# Mutations in a minibinder against an Escherichia PbsX family regulator

The binder covers a largely helical surface of an Escherichia PbsX family transcriptional regulator, where a tryptophan and several aliphatic side chains lie among charged residues. The 91-residue minibinder meets this surface with its first two helices.

Target: MNNISNEHFWLLIELSGIRSDKIIMSLREHLVDGFTKREVCERNDVSLSYFSISLKKISHIHNVCALLSEYYNNSF

Starting binder: SEEEVERFLKLLLRLGGSARRAVFIYKLFLIFELRAEARARGVSSEEAEREVKEEAEKLIKELEEGKISKEEALNRLRDAYKRALEIIKSQ

Here is the predicted structure of the unmutated complex.
């Protein structure tokens, strides 16, 4: 899950409950701006392990939302 | 863009949830909008970002004291963004 749109990103963040400025900035730069995991962790002074946990959380939410979308596309 | 800024404000009002969370999310959204504008012009966004960060801090205190609504807070933060944008444009 890379290069998602800006609005898509902020909705995932809102749902995630993530509260860390540094983590959110790192996630934005990686998922939207396309910087590598190492680049964003170095730039924002975030441990790679914490970043990886947060990225997995966002990816999980994304996958759940994709599955849930099937229930919202039923117009009958 | 200023259109995206207005659209996201309305989206946050529709979503429900705490005013504090909405201000936190909107602050970061606005900071990234300012960074994009500054980058396009080849100037620093630091002073402009400070305008938004300081207003958000004030709004959180007023929200905690029960002095303003979620909508009032988000509108004032959007207005801080507009002032911050003028800082960038004036460079």

All structures and binding effects here, however plausible, are computed rather than measured. Each round mutates the template, the best binder up to that point.

## Round 1: Arg78 to Lys

Arg78 to Lys is expected to leave binding about as is. Neither side chain, on helix 4, makes lasting contact with the target, and the template keeps arginine.

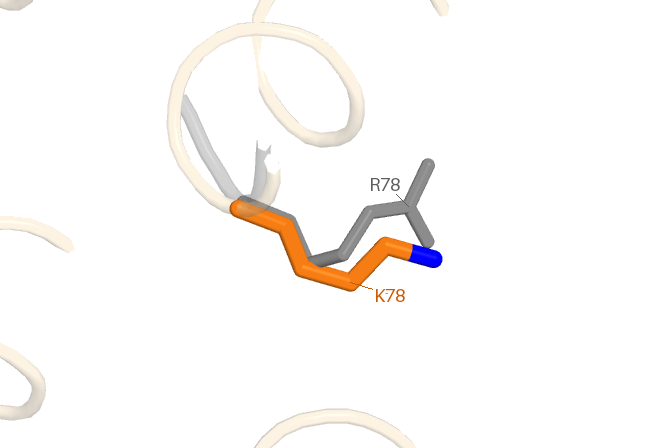
Arg78 to Lys, old side chain gray and new orange; target residues, blue in other close-ups, are too distant to appear. Throughout, dashed lines are the polar contacts of just the one model drawn; only those that persist from model to model count as bonds in the text.

## Round 2: Arg21 to His, Phe24 to Trp, Ile25 to Arg

Set against the template, this variant shows far inferior predicted binding and has no reliable placement. In the template's helix 2, Arg21 hydrogen-bonds to the backbone of target Ile13 and Ile18, Phe24 rests against target Arg19, Asp21 and Ile24, and Ile25 meets target Ile13 and Glu14. Disturbing any of these could be responsible.

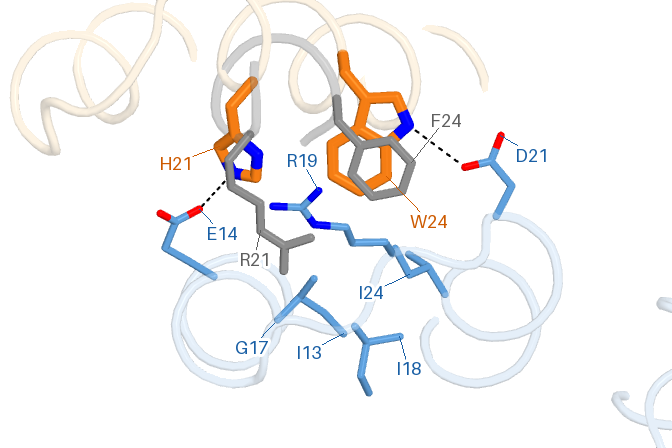
Arg21 to His and Phe24 to Trp, near target Ile13, Ile18 and Asp21.

## Round 3: Ile25 to Gln, Phe32 to Ser

This double mutant should bind less avidly than the template. Gln25 hydrogen-bonds to target Glu14 and touches target Trp10, but Arg21 loses its backbone bonds. Of the target residues under Phe32 (Trp10, Met25, Arg28 and Glu29), the small serine keeps only Met25 and Arg28, probably burying less surface.

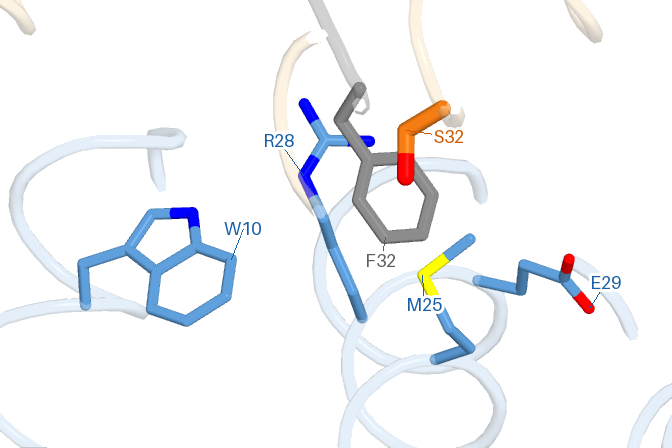
Phe32 to Ser, with target Trp10, Met25, Arg28 and Glu29.

## Round 4: Phe24 to Ile, Phe32 to Arg, Arg35 to Lys

Computationally, the binder carrying these mutations compares very unfavorably with the template, and its position is uncertain. Two interface rings disappear from helix 2, whereas Arg35 only grazes the target beforehand. Placing a positive charge near target Arg28 may add to the cost.

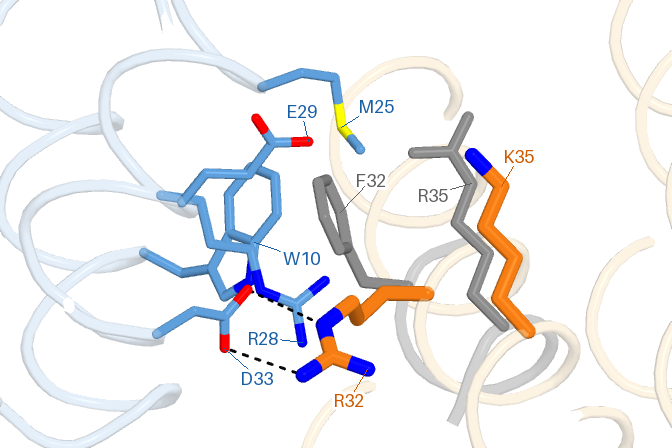
Phe32 to Arg and Arg35 to Lys, near target Met25, Arg28 and Glu29.

## Round 5: Leu11 to Ile, Ile60 to Lys

Introduced together, these mutations give a predicted affinity that is roughly conserved, and neither is retained. Binder Leu11, on helix 1, lies against target Glu7 and Leu11, which isoleucine only brushes, suggesting some tolerance for looser packing. Position 60, on helix 3, does not engage the target.

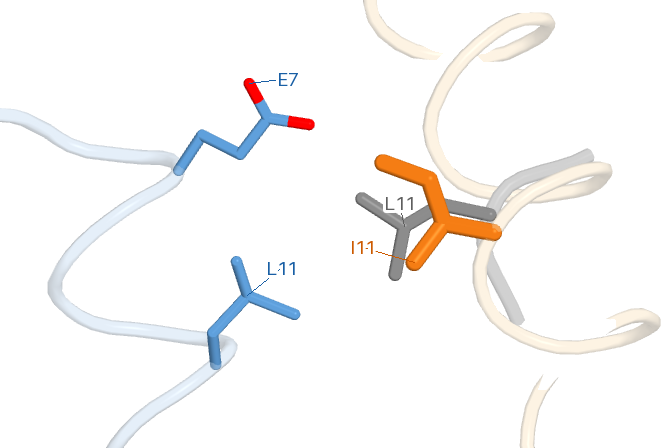
Binder Leu11 to Ile, beside target Glu7 and Leu11.

## Round 6: Phe24 to His, Phe29 to Tyr

Phe24 to His with Phe29 to Tyr is expected to improve binding, and both enter the template. Where phenylalanine offers only packing, His24 hydrogen-bonds to target Asp21 and the backbone of target Arg19, while still leaning on that arginine. Tyr29 preserves the contact with target Trp10. A polar ring plausibly suits the charged edge of the site, although neither mutation is tested alone.

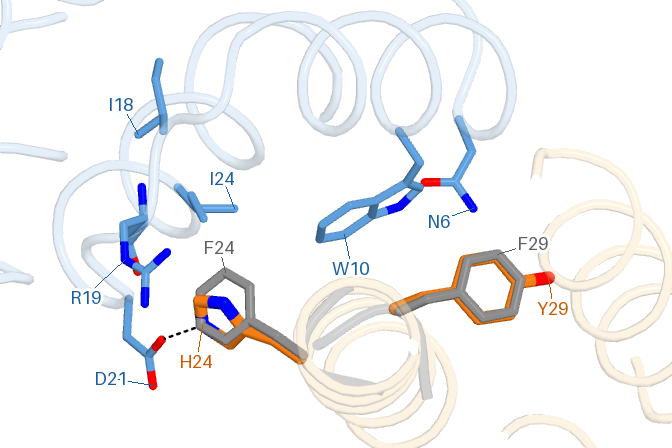
Phe24 to His and Phe29 to Tyr, with target Trp10, Arg19 and Asp21.

## Round 7: Ala40 to Lys

The Ala40 to Lys variant is superior to the template in modelled binding and replaces it. Neither residue at this helix 2 position holds a steady contact with the target, so contacts do not explain the gain.

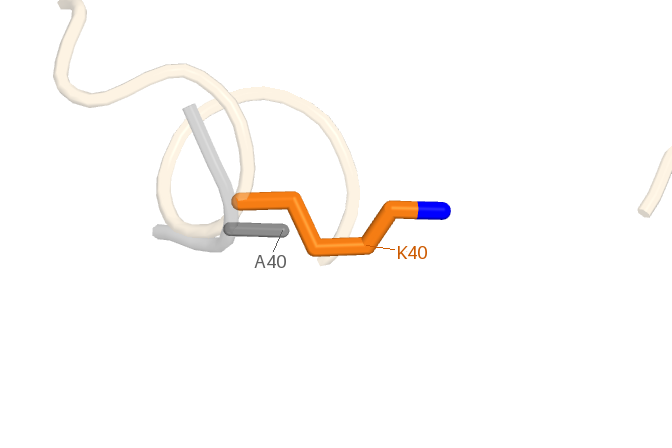
Ala40 to Lys, with no target residue near enough to draw.

## Round 8: Arg35 to Phe, Ala36 to Leu

This mutant should bind far less avidly than the template. Arg35 gives up a salt bridge to target Glu29, while Phe35 merely skims target Arg43 and Leu36 hardly reaches target Arg28 and Asp33. Binder Arg21 also trades its backbone bonds for a salt bridge to target Glu14. The new hydrophobic groups seem to bury too little to compensate.

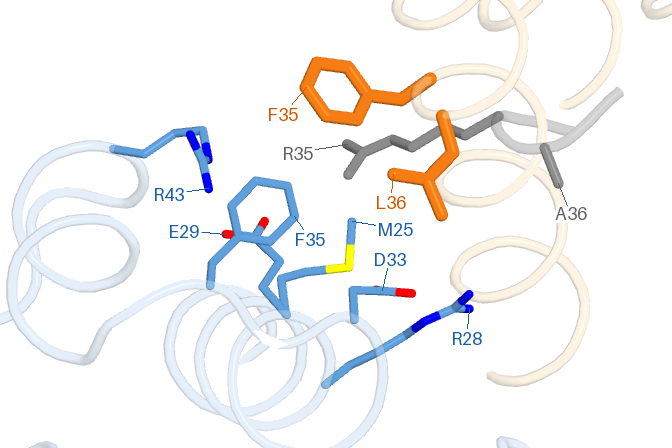
Arg35 to Phe and Ala36 to Leu, near target Glu29, Asp33 and Arg43.

## Round 9: His24 to Glu, Lys27 to Met, Tyr29 to Phe

In the computation, this combination binds much less favorably than the template. Glu24 pairs with target Arg19, but target Asp21 loses both its hydrogen bond from His24 and its salt bridge from Lys27. Phe29 still meets target Trp10, so leaving the aspartate without these partners is a likely cost.

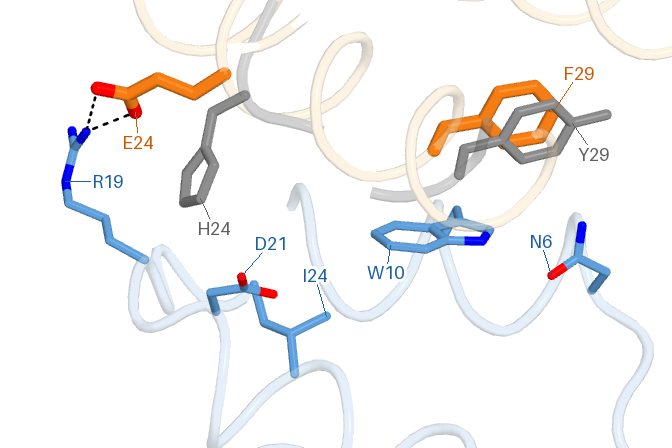
His24 to Glu and Tyr29 to Phe, with target Trp10, Arg19 and Asp21.

## Round 10: Phe32 to Gly

Introduced alone, Phe32 to Gly compromises predicted affinity. Glycine loses the ring's packing against target Trp10 and Glu29 and scarcely reaches target Met25 and Arg28. New polar bonds from binder Glu33 to target Asn6 and Arg28 apparently fall short of replacing it.

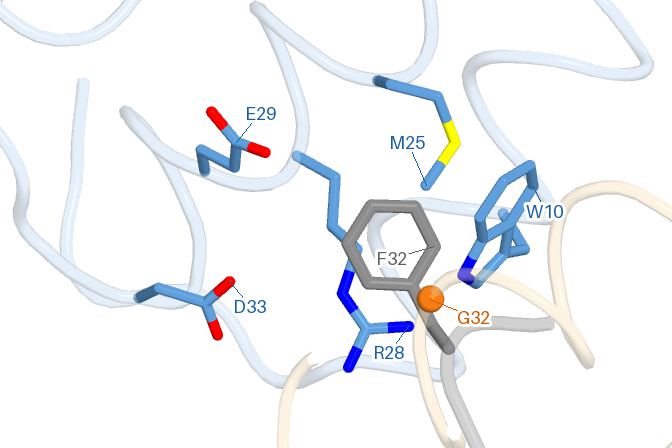
Phe32 to Gly, facing target Trp10, Met25, Arg28 and Glu29.

## Round 11: His24 to Arg, Tyr29 to Phe, Glu33 to Met

These mutations are expected to weaken binding greatly, and no dependable complex emerges. In the template, Tyr29 lies on target Trp10 and Glu33 only brushes target Asn6. The long Arg24 may fail to reproduce histidine's hydrogen bonds and may repel target Arg19.

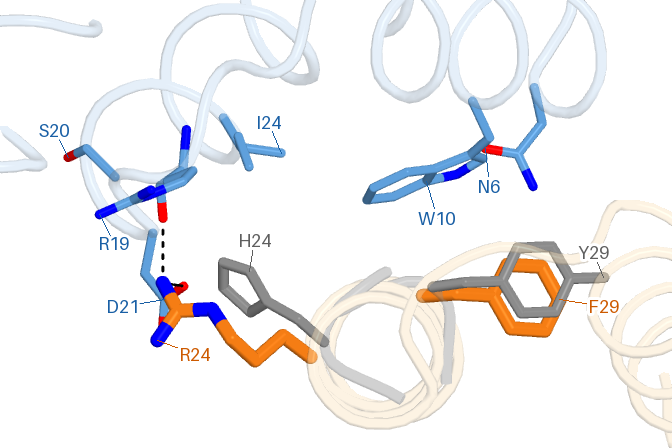
His24 to Arg and Tyr29 to Phe, near target Trp10, Arg19 and Asp21.

## Round 12: Leu11 to Glu, Arg21 to Met, Lys27 to Tyr

Compared with the template, this variant is far inferior in predicted binding and cannot be placed with confidence. Methionine cannot supply Arg21's hydrogen bonds to the target backbone, tyrosine cannot form Lys27's salt bridge to target Asp21, and Glu11 would put an acid beside target Glu7. Their shares are unresolved.

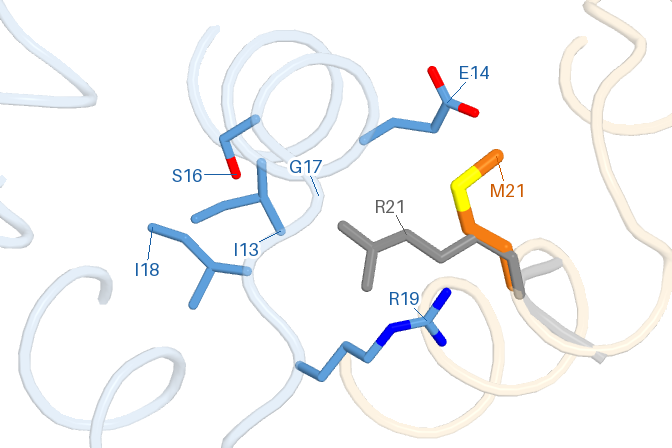
Arg21 to Met, laid onto the earlier design's pose, near target Ile13, Gly17 and Ile18.

## Round 13: Tyr29 to Ile, Phe32 to Lys

The double mutant should bind much less avidly than the template, and its orientation is undetermined. Both mutations remove rings that touch target Trp10, and lysine would bring positive charge toward target Arg28. Either effect could destabilize the complex.

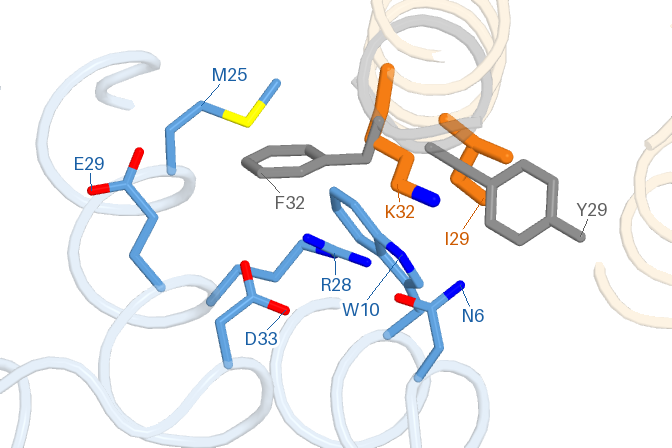
Tyr29 to Ile and Phe32 to Lys, around target Trp10 and Arg28.

## Round 14: Phe8 to Val, Arg21 to Tyr, His24 to Asn

Computationally, this binder fares far worse than the template. Tyr21 keeps the backbone bonds to target Ile13 and Ile18 and adds packing. However, Val8 on helix 1 no longer reaches target Trp10, and Asn24 holds target Asp21 but releases target Arg19. Those losses may outweigh the added packing.

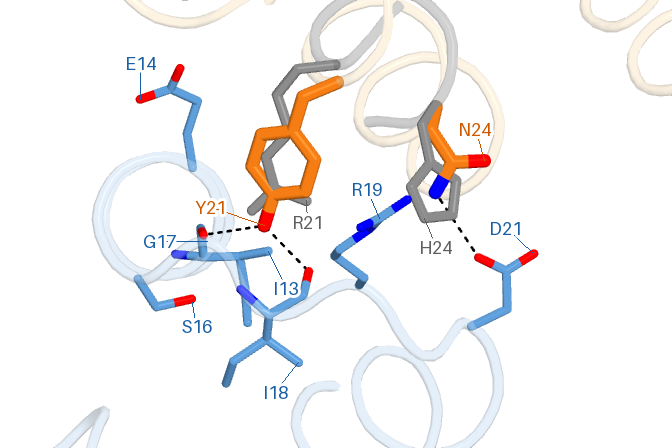
Arg21 to Tyr and His24 to Asn, with target Ile13, Ile18, Arg19 and Asp21.

## Round 15: Ala36 to Leu

Introduced by itself, Ala36 to Leu severely compromises predicted affinity. Neither side chain engages the target steadily. Elsewhere, His24 stops packing against target Arg19 and binder Arg39 approaches the like-charged target Arg43, indirect changes that hardly explain so large a decline.

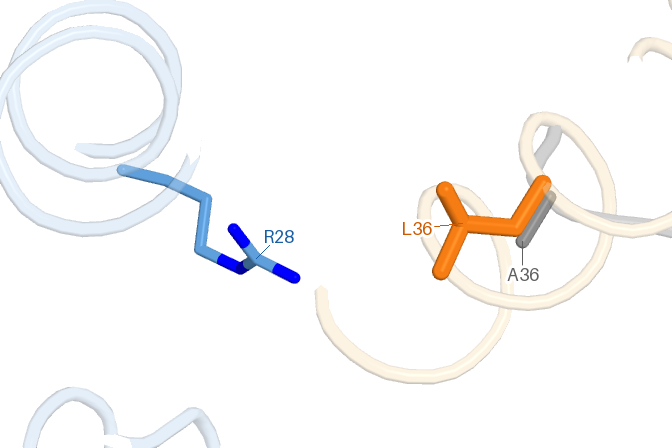
Ala36 to Leu, near target Arg28.

## Round 16: His24 to Arg, Leu28 to Tyr

This pair is expected to weaken binding sharply, leaving no trustworthy arrangement. Leu28 sits against target Trp10, Asp21 and Ile24, where tyrosine may be too bulky. Arginine again replaces the hydrogen-bonding histidine, so the effects cannot be separated.

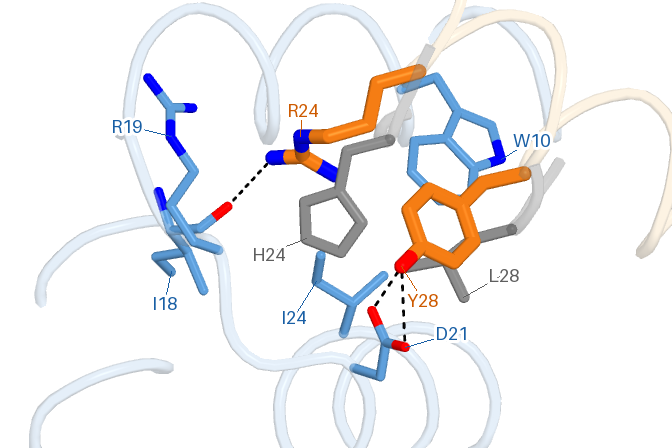
His24 to Arg and Leu28 to Tyr, with target Trp10, Arg19, Asp21 and Ile24.

## Round 17: Phe32 to Gly, Arg35 to Phe, Ala36 to Leu

Set against the template, this variant shows superior predicted binding, and all three mutations are carried forward. The binder shifts on the target, giving up Phe32's packing and Arg35's salt bridge. Binder Phe35 now lies against target Phe35 and Arg43, and Leu36 against target Asp33 and Phe35. Arg21 gains a salt bridge to target Glu14 while losing its backbone bond to target Ile13.

On this same template, both the glycine alone and the other two mutations together are predicted to be harmful. Removing the ring at position 32 may let helix 2 settle so that the new hydrophobic side chains reach target Phe35.

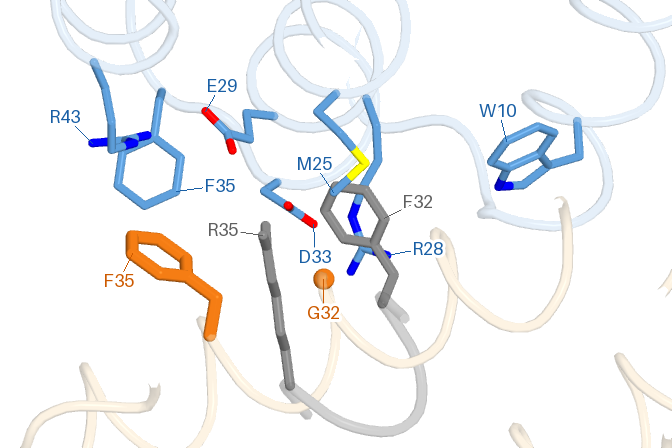
Phe32 to Gly and Arg35 to Phe, with target Met25, Arg28, Phe35 and Arg43.

## Round 18: Phe8 to Asn, Gly32 to Glu, Phe35 to Tyr

This mutant should bind far less avidly than the new template. Asn8 loses the ring's contacts with target Asn6 and Trp10. Glu32 gains packing but sits near target Glu29 and Asp33, which probably repel it. Tyr35 hydrogen-bonds to target Arg43 yet leaves target Phe35.

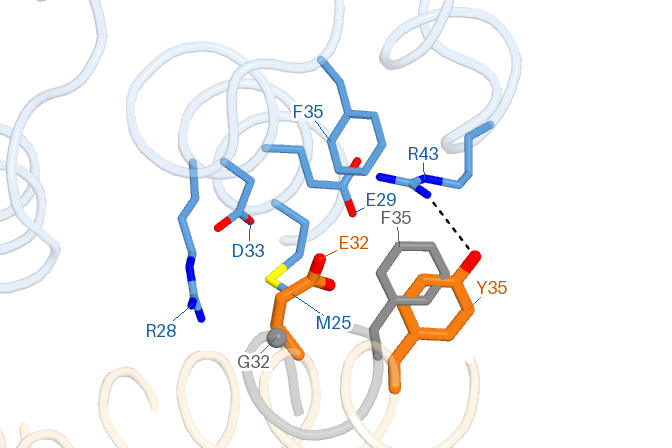
Gly32 to Glu and binder Phe35 to Tyr, near target Glu29, Asp33, Phe35 and Arg43.

## Round 19: Arg7 to Met, His24 to Ser, Leu36 to Thr

As modelled, the binder carrying these mutations binds very unfavorably relative to the template. Met7 forfeits the salt bridge to target Glu7, and the short Ser24 loses the hydrogen bond to target Asp21. Thr36 exchanges packing against target Asp33 and Phe35 for a hydrogen bond to target Arg28, seemingly too little in return.

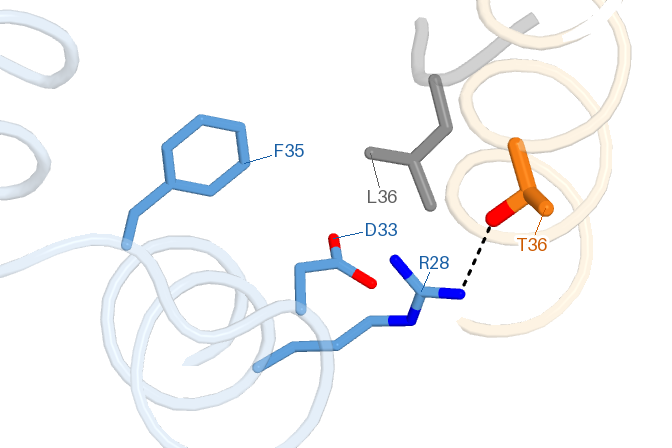
Leu36 to Thr, with target Arg28, Asp33 and Phe35.

## The resulting design

The best design comes from round 17 and is predicted to bind far better than the starting binder. It carries Phe24 to His, Phe29 to Tyr, Phe32 to Gly, Arg35 to Phe, Ala36 to Leu and Ala40 to Lys.

Final binder: SEEEVERFLKLLLRLGGSARRAVHIYKLYLIGELFLEARKRGVSSEEAEREVKEEAEKLIKELEEGKISKEEALNRLRDAYKRALEIIKSQ

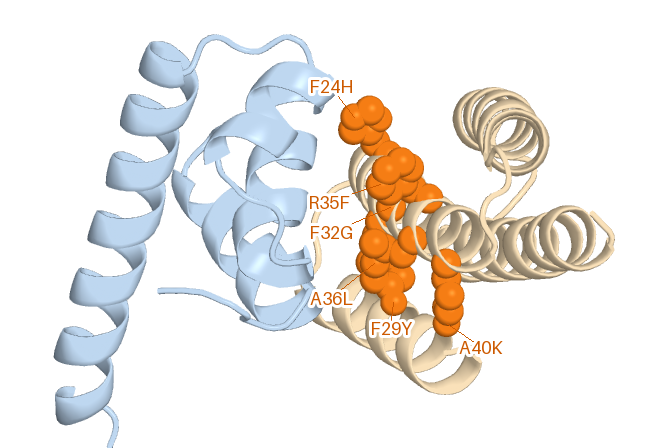
The final complex, target pale blue and binder pale orange, with side chains that differ from the start as orange spheres.

## What the target asks of a binder

The predictions favor hydrophobic side chains around target Trp10, supplied by binder Phe8, Ile25 and Leu28, with polar partners at the rim: Arg7 for target Glu7, Arg21 for target Glu14, His24 for target Asp21, and Glu33 for target Asn6 and Arg28. Most of this evidence comes from combined mutations. Lys40 is favored on its own, without an evident contact.

Binder positions 32, 35 and 36 act as a unit. With Arg35 and Ala36, the predictions prefer phenylalanine at 32, but they favor glycine combined with Phe35 and Leu36 still more. They disfavor the partial versions of that change tried here, along with variants that put a charge at 32, replace His24, or strip the ring from position 8.